Interviewer: What is the starting design, and how does it sit on its target?

The target is an SH3 domain protein from Anaerococcus: MDIKIRQRTYRDEDNSFSPQLSYLIIEDTKMYSDKDKKSAVDNLDKGSIVKMIDPSDKDFALVDYNGNIGFVEKDVLKDF

The binder is a nanobody, numbered sequentially along its chain: QVQLQESGGGLVQAGGSLRLSCAASGRTFSIESVGWFRQAPGKEREFVAAISLNNGRTYDADSVKGRFAISRDNAKNTVYLQMNSLKPEDTAVYYCAAWTFRRTGGGYVNSSYWGQGTQVTVSS

Predicted complex (target, then binder):
């Protein structure tokens, strides 16, 4: 369920969620309008940096890429 | 920098409605997205809803879908969370947050701003 954490710790009770952490897109992927691979609305290139909004779903993270909000598959996100 | 001020919280009976406001000031032109989060006592802060200020698209957490709606006013300096059909489990401190993205020569910028929170209490 969670995104791998490296630059900061989530392990305190009042900071268990850090929506402003940035993540690297590690391979070309799609941005989706829903948690459904049939809902692709944009493309994201490998090397893109996104900001985490909601990591709670097991397969998809809601992220901000330059003001575009959408879901990306968690498998393509890496902390750095 | 950006300052965010929440308002509109309070005590309401189950089934009732509230509208929260998040007023932004400062360098508001740098804000690309705004979101609402909530934290109940003893729980982790959770995502509630977000809106892109670039295209107006909104996203709601499953727990509030169909009951809450995020929106913005025409001036783009205030974002709202309309909360309908409130349940006791919606009781929490509600925070607004703003995402800004600025490139540096070194890569990413961690640019986030939070309000101080507004208490919503839903009685059964």
């Amino acid at each position: 369920m969670d995104i791998k954490i490296r630059q900061r710790t989530y392990r305190d009770e009042d900071n268990s969620f850090s929506p402003q952490l940035s993540y690297l897109i590690i391979e070309d992927t799609k941005m989706y309008s829903d948690k459904d691979k049939k809902s692709a609305v944009d493309n994201l290139d490998k090397g893109s940096i996104v900001k985490m909004i909601d990591p709670s779903d097991k397969d998809f993270a809601l992220v901000d890429y330059n003001g575009n909000i959408g879901f990306v598959e968690k498998d393509v996100l890496k902390d750095f | 920098q950006v300052q965010l001020q929440e308002s509109g919280g309070g005590l309401v009976q189950a089934g009732g409605s509230l509208r929260l406001s998040c007023a932004a000031s400062g360098r508001t032109f740098s804000i690309e997205s705004v979101g609402w989060f909530r934290q109940a006592p003893g729980k982790e802060r959770e995502f509630v809803a977000a809106i892109s200020l670039n295209n107006g698209r909104t996203y709601d957490a499953d727990s509030v879908k169909g009951r809450f709606a995020i929106s913005r006013d025409n001036a783009k300096n205030t974002v709202y969370l309309q909360m309908n059909s409130l349940k006791p489990e919606d009781t929490a401190v509600y925070y607004c947050a703003a995402w800004t993205f600025r490139r540096t020569g070194g890569g990413y910028v961690n640019s986030s701003y939070w309000g101080q929170g507004t208490q919503v209490t839903v009685s059964s």

Designer: The structures and binding effects here are plausible, but all are computed rather than measured. The nanobody lies across the target's strands. Tyr59 in CDR2 packs against target Ser33, Leu62, Ile69, Gly70 and Phe71, and hydrogen-bonds to the Ile69 backbone. Framework Phe47 covers target Ile53, Asp54 and Leu62, while binder Asp62 forms a salt bridge with target Lys35. CDR1 meets the target's Asn66–Gly67 turn, and Trp99 in CDR3 rests on target Gln20, Lys51 and Ile53.

Interviewer: What comes of the first trial, Glu32 to Arg with Ser111 to Asn?

Designer: The pair is predicted to be beneficial and becomes the parent sequence, the base for further mutations. Glu32 in CDR1 sits near target Asp64, like charge against like. Arginine removes that repulsion and still packs on the turn, though a hydrogen bond to the target's Gly67 backbone goes. Asn111 in CDR3 only grazes the target. Charge relief is a plausible cause, but the pose also shifts.

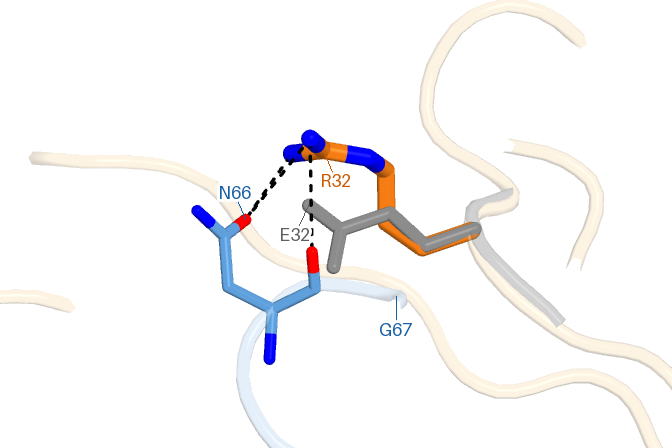
Glu32 to Arg beside target Asn66 and Gly67, with the old side chain gray, the new one orange and target residues blue. Throughout, dashed lines are the polar contacts of just the one model drawn; some don't hold up in repeat predictions, and the text doesn't count them.

Interviewer: And Asn54 to Ser with Ser112 to Glu?

Designer: The modelled interface improves, and both are kept. In CDR2, the shorter serine gives up hydrogen bonds to the backbone of the target's turn. In CDR3, Glu112 packs on target Gln20, where serine only brushed Lys51. As the pose shifts, binder Asn110 bonds to target Asn66 and binder Trp114 meets target Phe17, which may outweigh the loss.

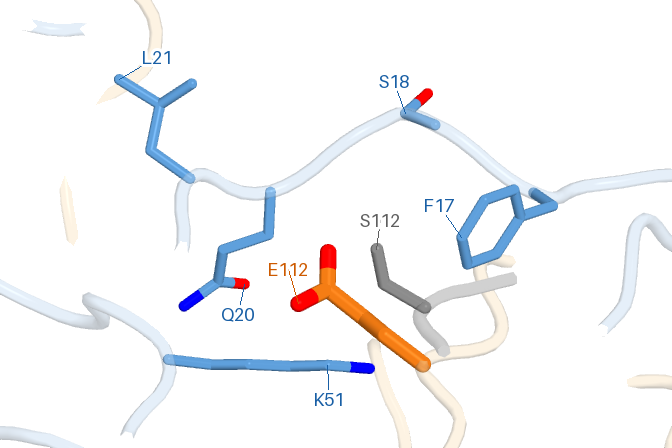
Ser112 to Glu near target Phe17, Gln20 and Lys51.

Interviewer: How about Ser33 to Arg and Tyr113 to Trp?

Designer: They are strongly disfavored by the calculation, which finds no reliable pose. Binder Ser33 bonds to the target's Gly67 backbone and packs on Ile69, a snug spot that arginine may overfill. Tyr113 in CDR3 has little contact to lose.

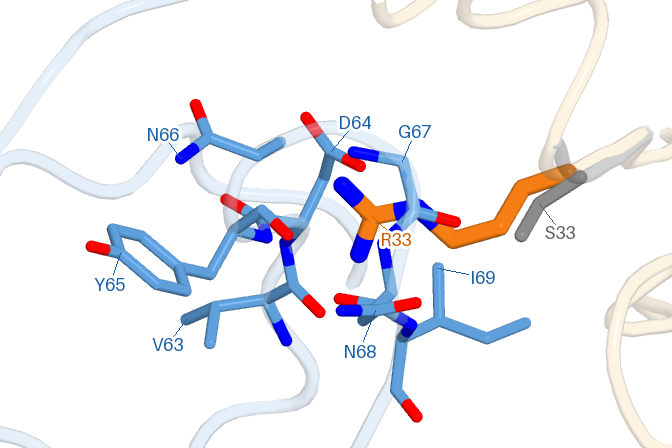
Ser33 to Arg near target Asp64, Gly67 and Ile69.

Interviewer: What about Ser52 to Ala, Tyr59 to Leu and Thr100 to Ile?

Designer: This variant ranks far lower and has no dependable placement. Ser52 and Thr100 make only glancing contacts, so suspicion falls on Tyr59. Leucine offers neither its flat ring nor a hydroxyl for hydrogen bonding.

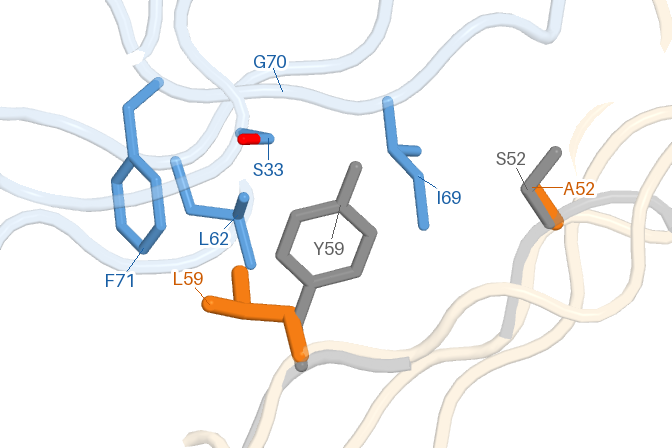
Tyr59 to Leu and Ser52 to Ala near target Leu62, Ile69 and Phe71.

Interviewer: And Tyr59 to Arg, Tyr108 to Asp and Glu112 to Trp?

Designer: These are predicted to be highly deleterious, and the binding mode becomes uncertain. Arginine would bring charge to the largely nonpolar patch under Tyr59, and tryptophan adds bulk beside target Gln20. Tyr108 in CDR3 has no stable contact in this parent sequence.

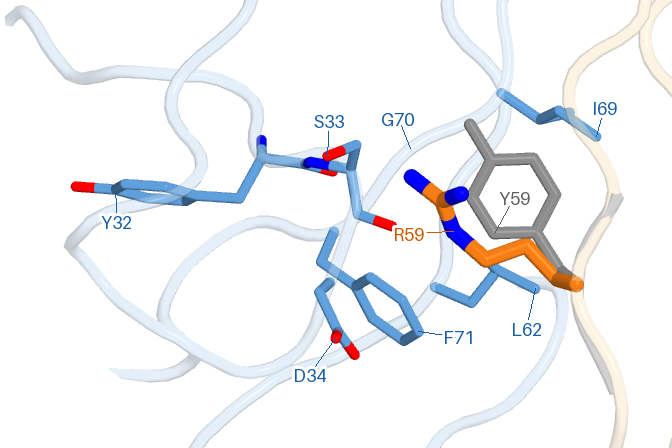
Tyr59 to Arg near target Leu62, Ile69 and Phe71.

Interviewer: What happens with Ser52 to Ile, Thr100 to Val and Phe101 to Tyr?

Designer: The combination is expected to help, and all three join the parent sequence. Ile52 in CDR2 packs on target Ile69, which serine scarcely reached, a natural hydrophobic pairing. In CDR3, Val100 still skims the turn and Tyr101 keeps the packing on target Asn66. The pose shifts, bringing binder Arg57 onto target Val41 and Trp99 onto target Ile69. The backbone of binder Arg102 now bonds to Asn66, while Asn110 lets go of it. No single mutation can take the credit.

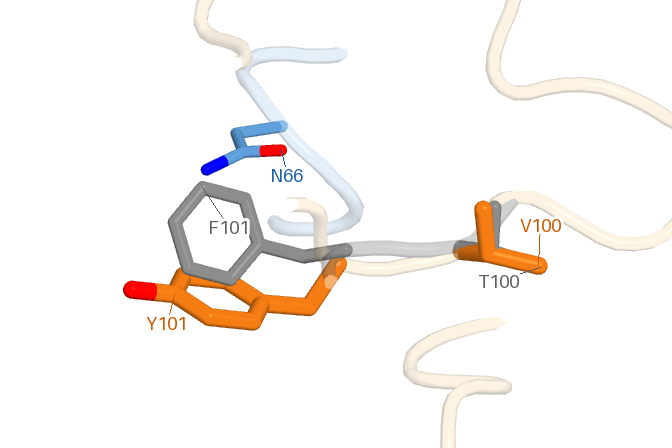
Phe101 to Tyr and Thr100 to Val near target Asn66.

Interviewer: How do Arg32 to Thr and Val100 to Thr fare?

Designer: The modelled interface deteriorates sharply. Thr32 still packs on target Gly67, but Thr100 loses its light touch on the turn. The larger losses lie elsewhere in CDR3 as the pose shifts: Arg102 releases target Asn66, Tyr108 leaves target Ile49, and Asn111 loses a hydrogen bond to target Asp64. The mutated residues may help position that loop.

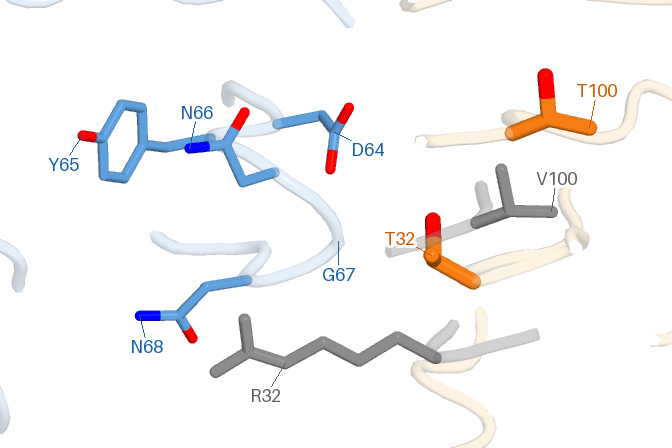
Arg32 to Thr and Val100 to Thr near target Asp64, Asn66 and Gly67.

Interviewer: And Val34 to Thr with Glu112 to Asn?

Designer: They are expected to hurt badly, leaving no convincing pose. Val34 in CDR1 has no lasting target contact, and Glu112 now only brushes target Gln20 and Lys51. The contacts don't explain this result.

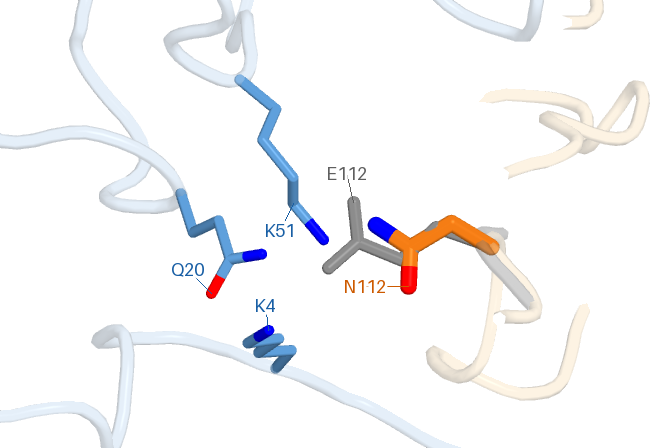
Glu112 to Asn near target Lys4, Gln20 and Lys51.

Interviewer: What do Arg57 to Tyr and Tyr59 to His do?

Designer: The design ranks much lower. Arg57 in CDR2 packs on target Val41 and forms a salt bridge with Asp42, whereas the uncharged tyrosine lies against target Ser33 instead. His59 still touches target Leu62, Ile69 and Phe71, but the smaller ring misses the backbone hydrogen bond. Either loss could matter.

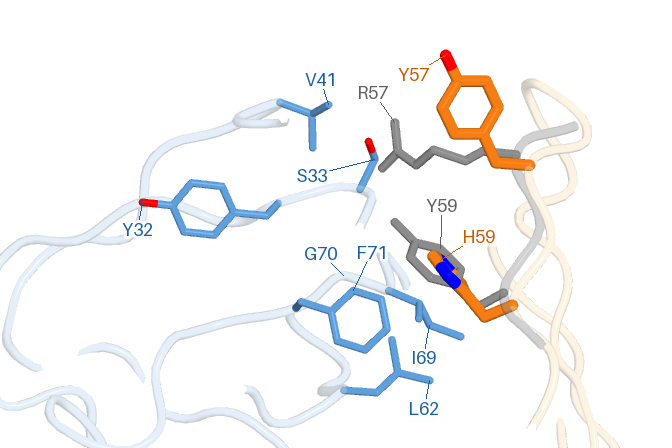
Tyr59 to His and Arg57 to Tyr near target Ser33, Val41, Ile69 and Phe71.

Interviewer: How about Ile52 to Phe and Asn111 to Tyr?

Designer: The calculation heavily disfavors them and cannot place the binder with confidence. Phenylalanine may be too bulky where isoleucine fits against target Ile69, and tyrosine replaces the compact amide that bonds to target Asp64.

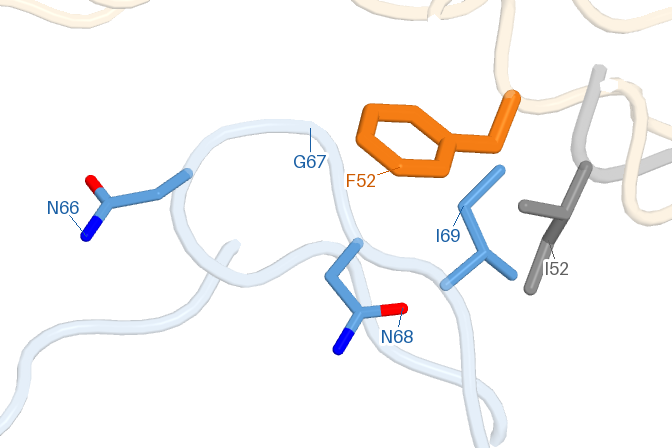
Ile52 to Phe near target Gly67, Asn68 and Ile69.

Interviewer: And Tyr59 to Thr, Thr104 to Ser and Tyr108 to Ser?

Designer: The set is predicted to be strongly deleterious. Thr59 bonds to the target's Ser33 backbone and touches Phe71, but abandons Leu62, Ile69 and Gly70. Ser108 loses target Ile49, and CDR3 position 104 makes no steady contact either way. The shifted pose adds a salt bridge from binder Lys65 to target Asp34, but takes Phe47 off target Ile53. The new contacts apparently cannot replace the lost packing.

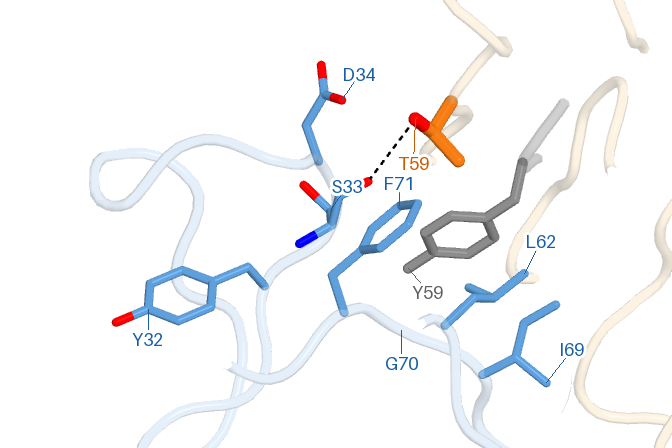
Tyr59 to Thr near target Ser33, Leu62, Ile69 and Phe71.

Interviewer: What of Tyr101 to Glu, Tyr108 to Trp and Asn110 to Leu?

Designer: These CDR3 mutations rank far below the parent sequence, with no trustworthy pose. Glutamate removes the ring on target Asn66 and may be repelled by nearby Asp64. Tryptophan enlarges the side chain on target Ile49, and leucine replaces a polar residue that skims target Lys51. Their effects cannot be separated.

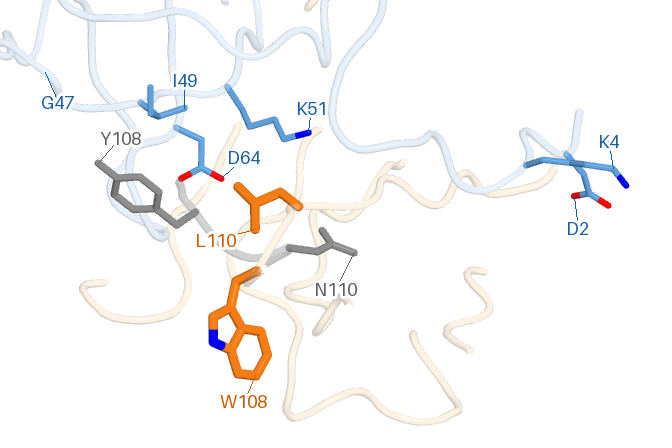
Asn110 to Leu and Tyr108 to Trp near target Ile49, Lys51 and Asp64.

Interviewer: And Gly107 to Ser, Tyr108 to Asp and Val109 to Thr?

Designer: They are predicted to be neutral, so the parent sequence stays. Asp108 gives up the packing on target Ile49 and just reaches Ser22, while Ser107 and Thr109 graze target Lys51. This stretch of CDR3 seems peripheral.

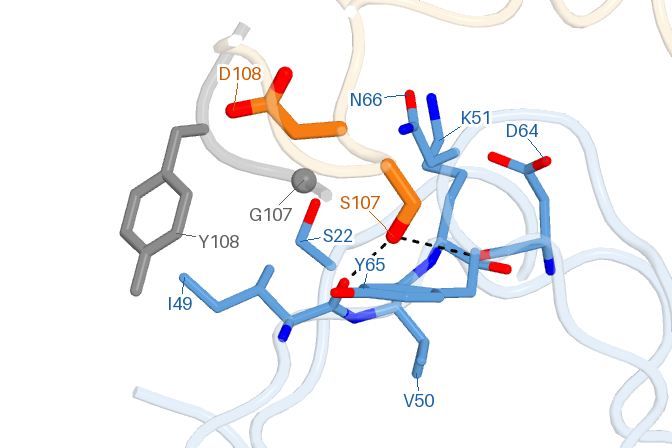
Tyr108 to Asp and Gly107 to Ser near target Ser22, Ile49 and Lys51.

Interviewer: What if Tyr108 to Asp comes with Gly106 to Ser?

Designer: The variant ranks about level and is not adopted. Gly106 lightly touches target Ile49, Tyr65 and Asn66, but in the shifted pose neither new residue holds a contact. Again the Tyr108 packing looks dispensable.

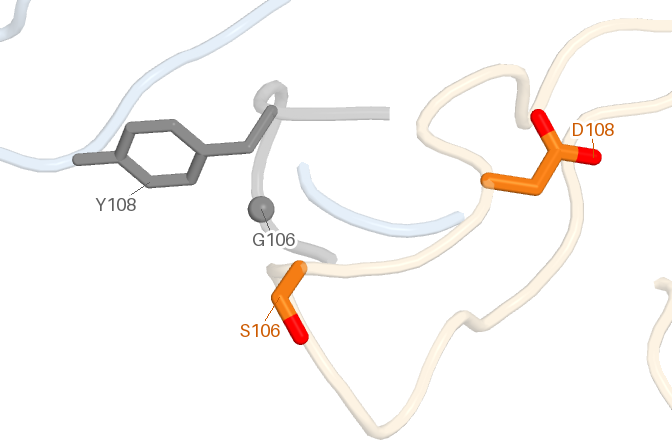
Tyr108 to Asp and Gly106 to Ser, with no target residue close enough to be drawn.

Interviewer: How do Arg32 to Tyr, Tyr101 to Phe and Val109 to Ile turn out?

Designer: The modelled interface deteriorates greatly, and the binder takes a different pose. Tyr32 loses target Gly67, Phe101 moves from target Asn66 to Ile49, Lys51 and Tyr65, and Ile109 brushes target Arg11. Phenylalanine sat on Asn66 in earlier designs, so the missing hydroxyl alone is a doubtful explanation.

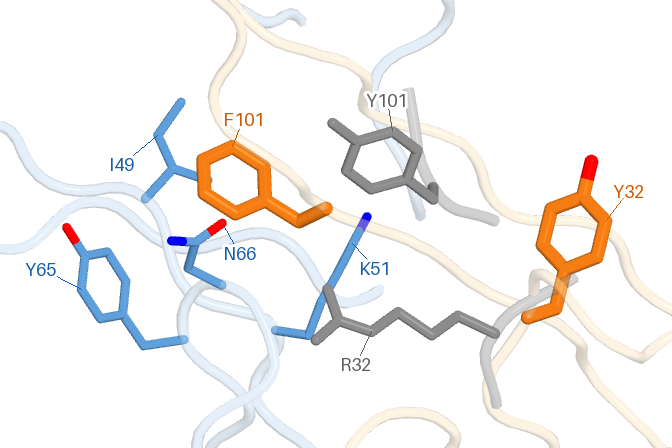
Tyr101 to Phe and Arg32 to Tyr, with target Ile49, Lys51, Tyr65 and Asn66.

Interviewer: And Tyr59 to Asp with Arg102 to Ser?

Designer: A large penalty is predicted, and no clear pose emerges. Aspartate is short and charged, a poor match for target Leu62, Ile69 and Phe71. Arg102 bonds to target Asn66 through its backbone, which serine could in principle also do, so position 59 is the likelier cause.

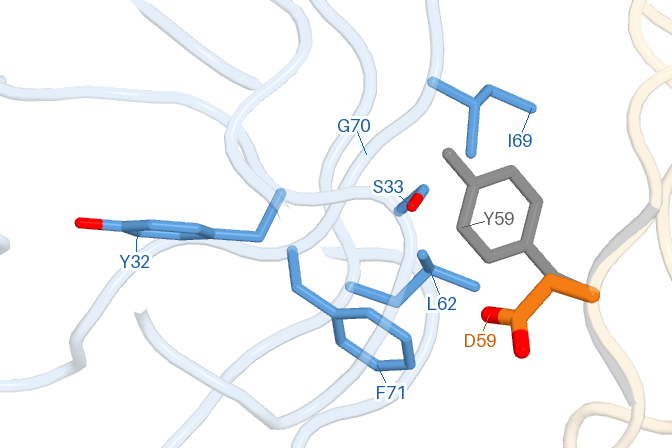
Tyr59 to Asp near target Leu62, Ile69 and Phe71.

Interviewer: What about Arg32 to Leu and Trp99 to Leu?

Designer: They are expected to hurt severely, with the placement left unresolved. Trp99 spans target Ile53, Asp64 and Ile69, probably more than leucine can cover. Leu32 also removes a positive charge beside the target's turn.

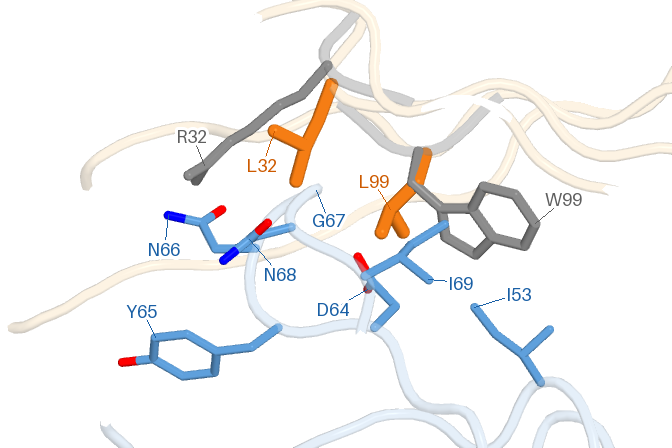
Trp99 to Leu and Arg32 to Leu near target Ile53, Asp64, Gly67 and Ile69.

Interviewer: And Arg32 to Thr with Arg57 to Met?

Designer: This pair is strongly disfavored by the calculation. Thr32 keeps its packing on target Gly67 and even bonds to its backbone. Met57, however, leaves target Val41 for Ser33 and cannot form the salt bridge with Asp42, while binder Tyr59 slips off target Gly70. The lost bridge is a plausible cause, though the earlier Thr32 variant also ranks far lower.

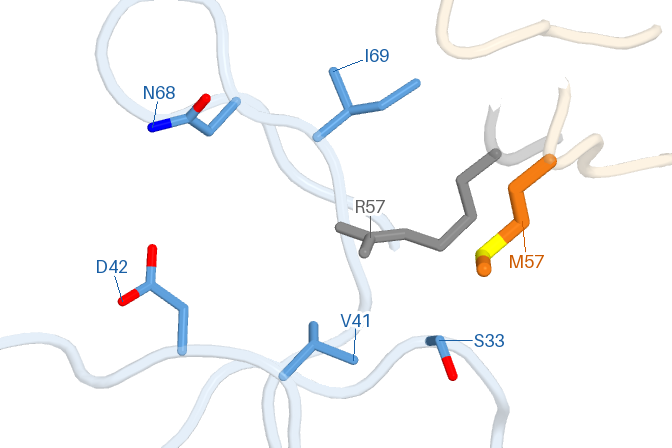
Arg57 to Met near target Ser33, Val41 and Asp42.

Interviewer: Which design comes out best overall?

Designer: The one combining Glu32 to Arg, Ser52 to Ile, Asn54 to Ser, Thr100 to Val, Phe101 to Tyr, Ser111 to Asn and Ser112 to Glu. It ranks far higher than the start, with a confidently predicted interface.

Its sequence is: QVQLQESGGGLVQAGGSLRLSCAASGRTFSIRSVGWFRQAPGKEREFVAAIILSNGRTYDADSVKGRFAISRDNAKNTVYLQMNSLKPEDTAVYYCAAWVYRRTGGGYVNNEYWGQGTQVTVSS

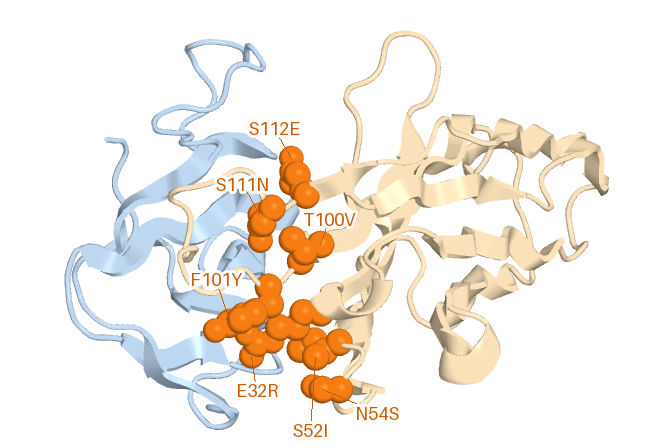
The whole final complex, with the target pale blue, the binder pale orange and the side chains that differ from the start as orange spheres.

Interviewer: So what does this target want from a binder?

Designer: The predictions favor hydrophobic cover over target Ile53, Leu62, Ile69 and Phe71. Binder Tyr59 supplies a ring and a backbone-directed hydrogen bond, Trp99 a broad surface, and Ile52 a medium aliphatic side chain, supported by framework Phe37 and Phe47. Around that core they favor complementary charges, with Arg57 at target Asp42 and Asp62 at target Lys35, and a compact Asn111 bonding to target Asp64. Along the target's turn they favor arginine at binder position 32, a small serine at 33 and an aromatic ring at 101. Positions 106 to 109 appear to tolerate small polar residues.

Since the mutations come in groups, the individual lessons are inferences. They argue against replacing Tyr59, shrinking Trp99, crowding positions 33, 52 or 111, removing the arginines at 32 and 57, or placing negative charge near target Asp64.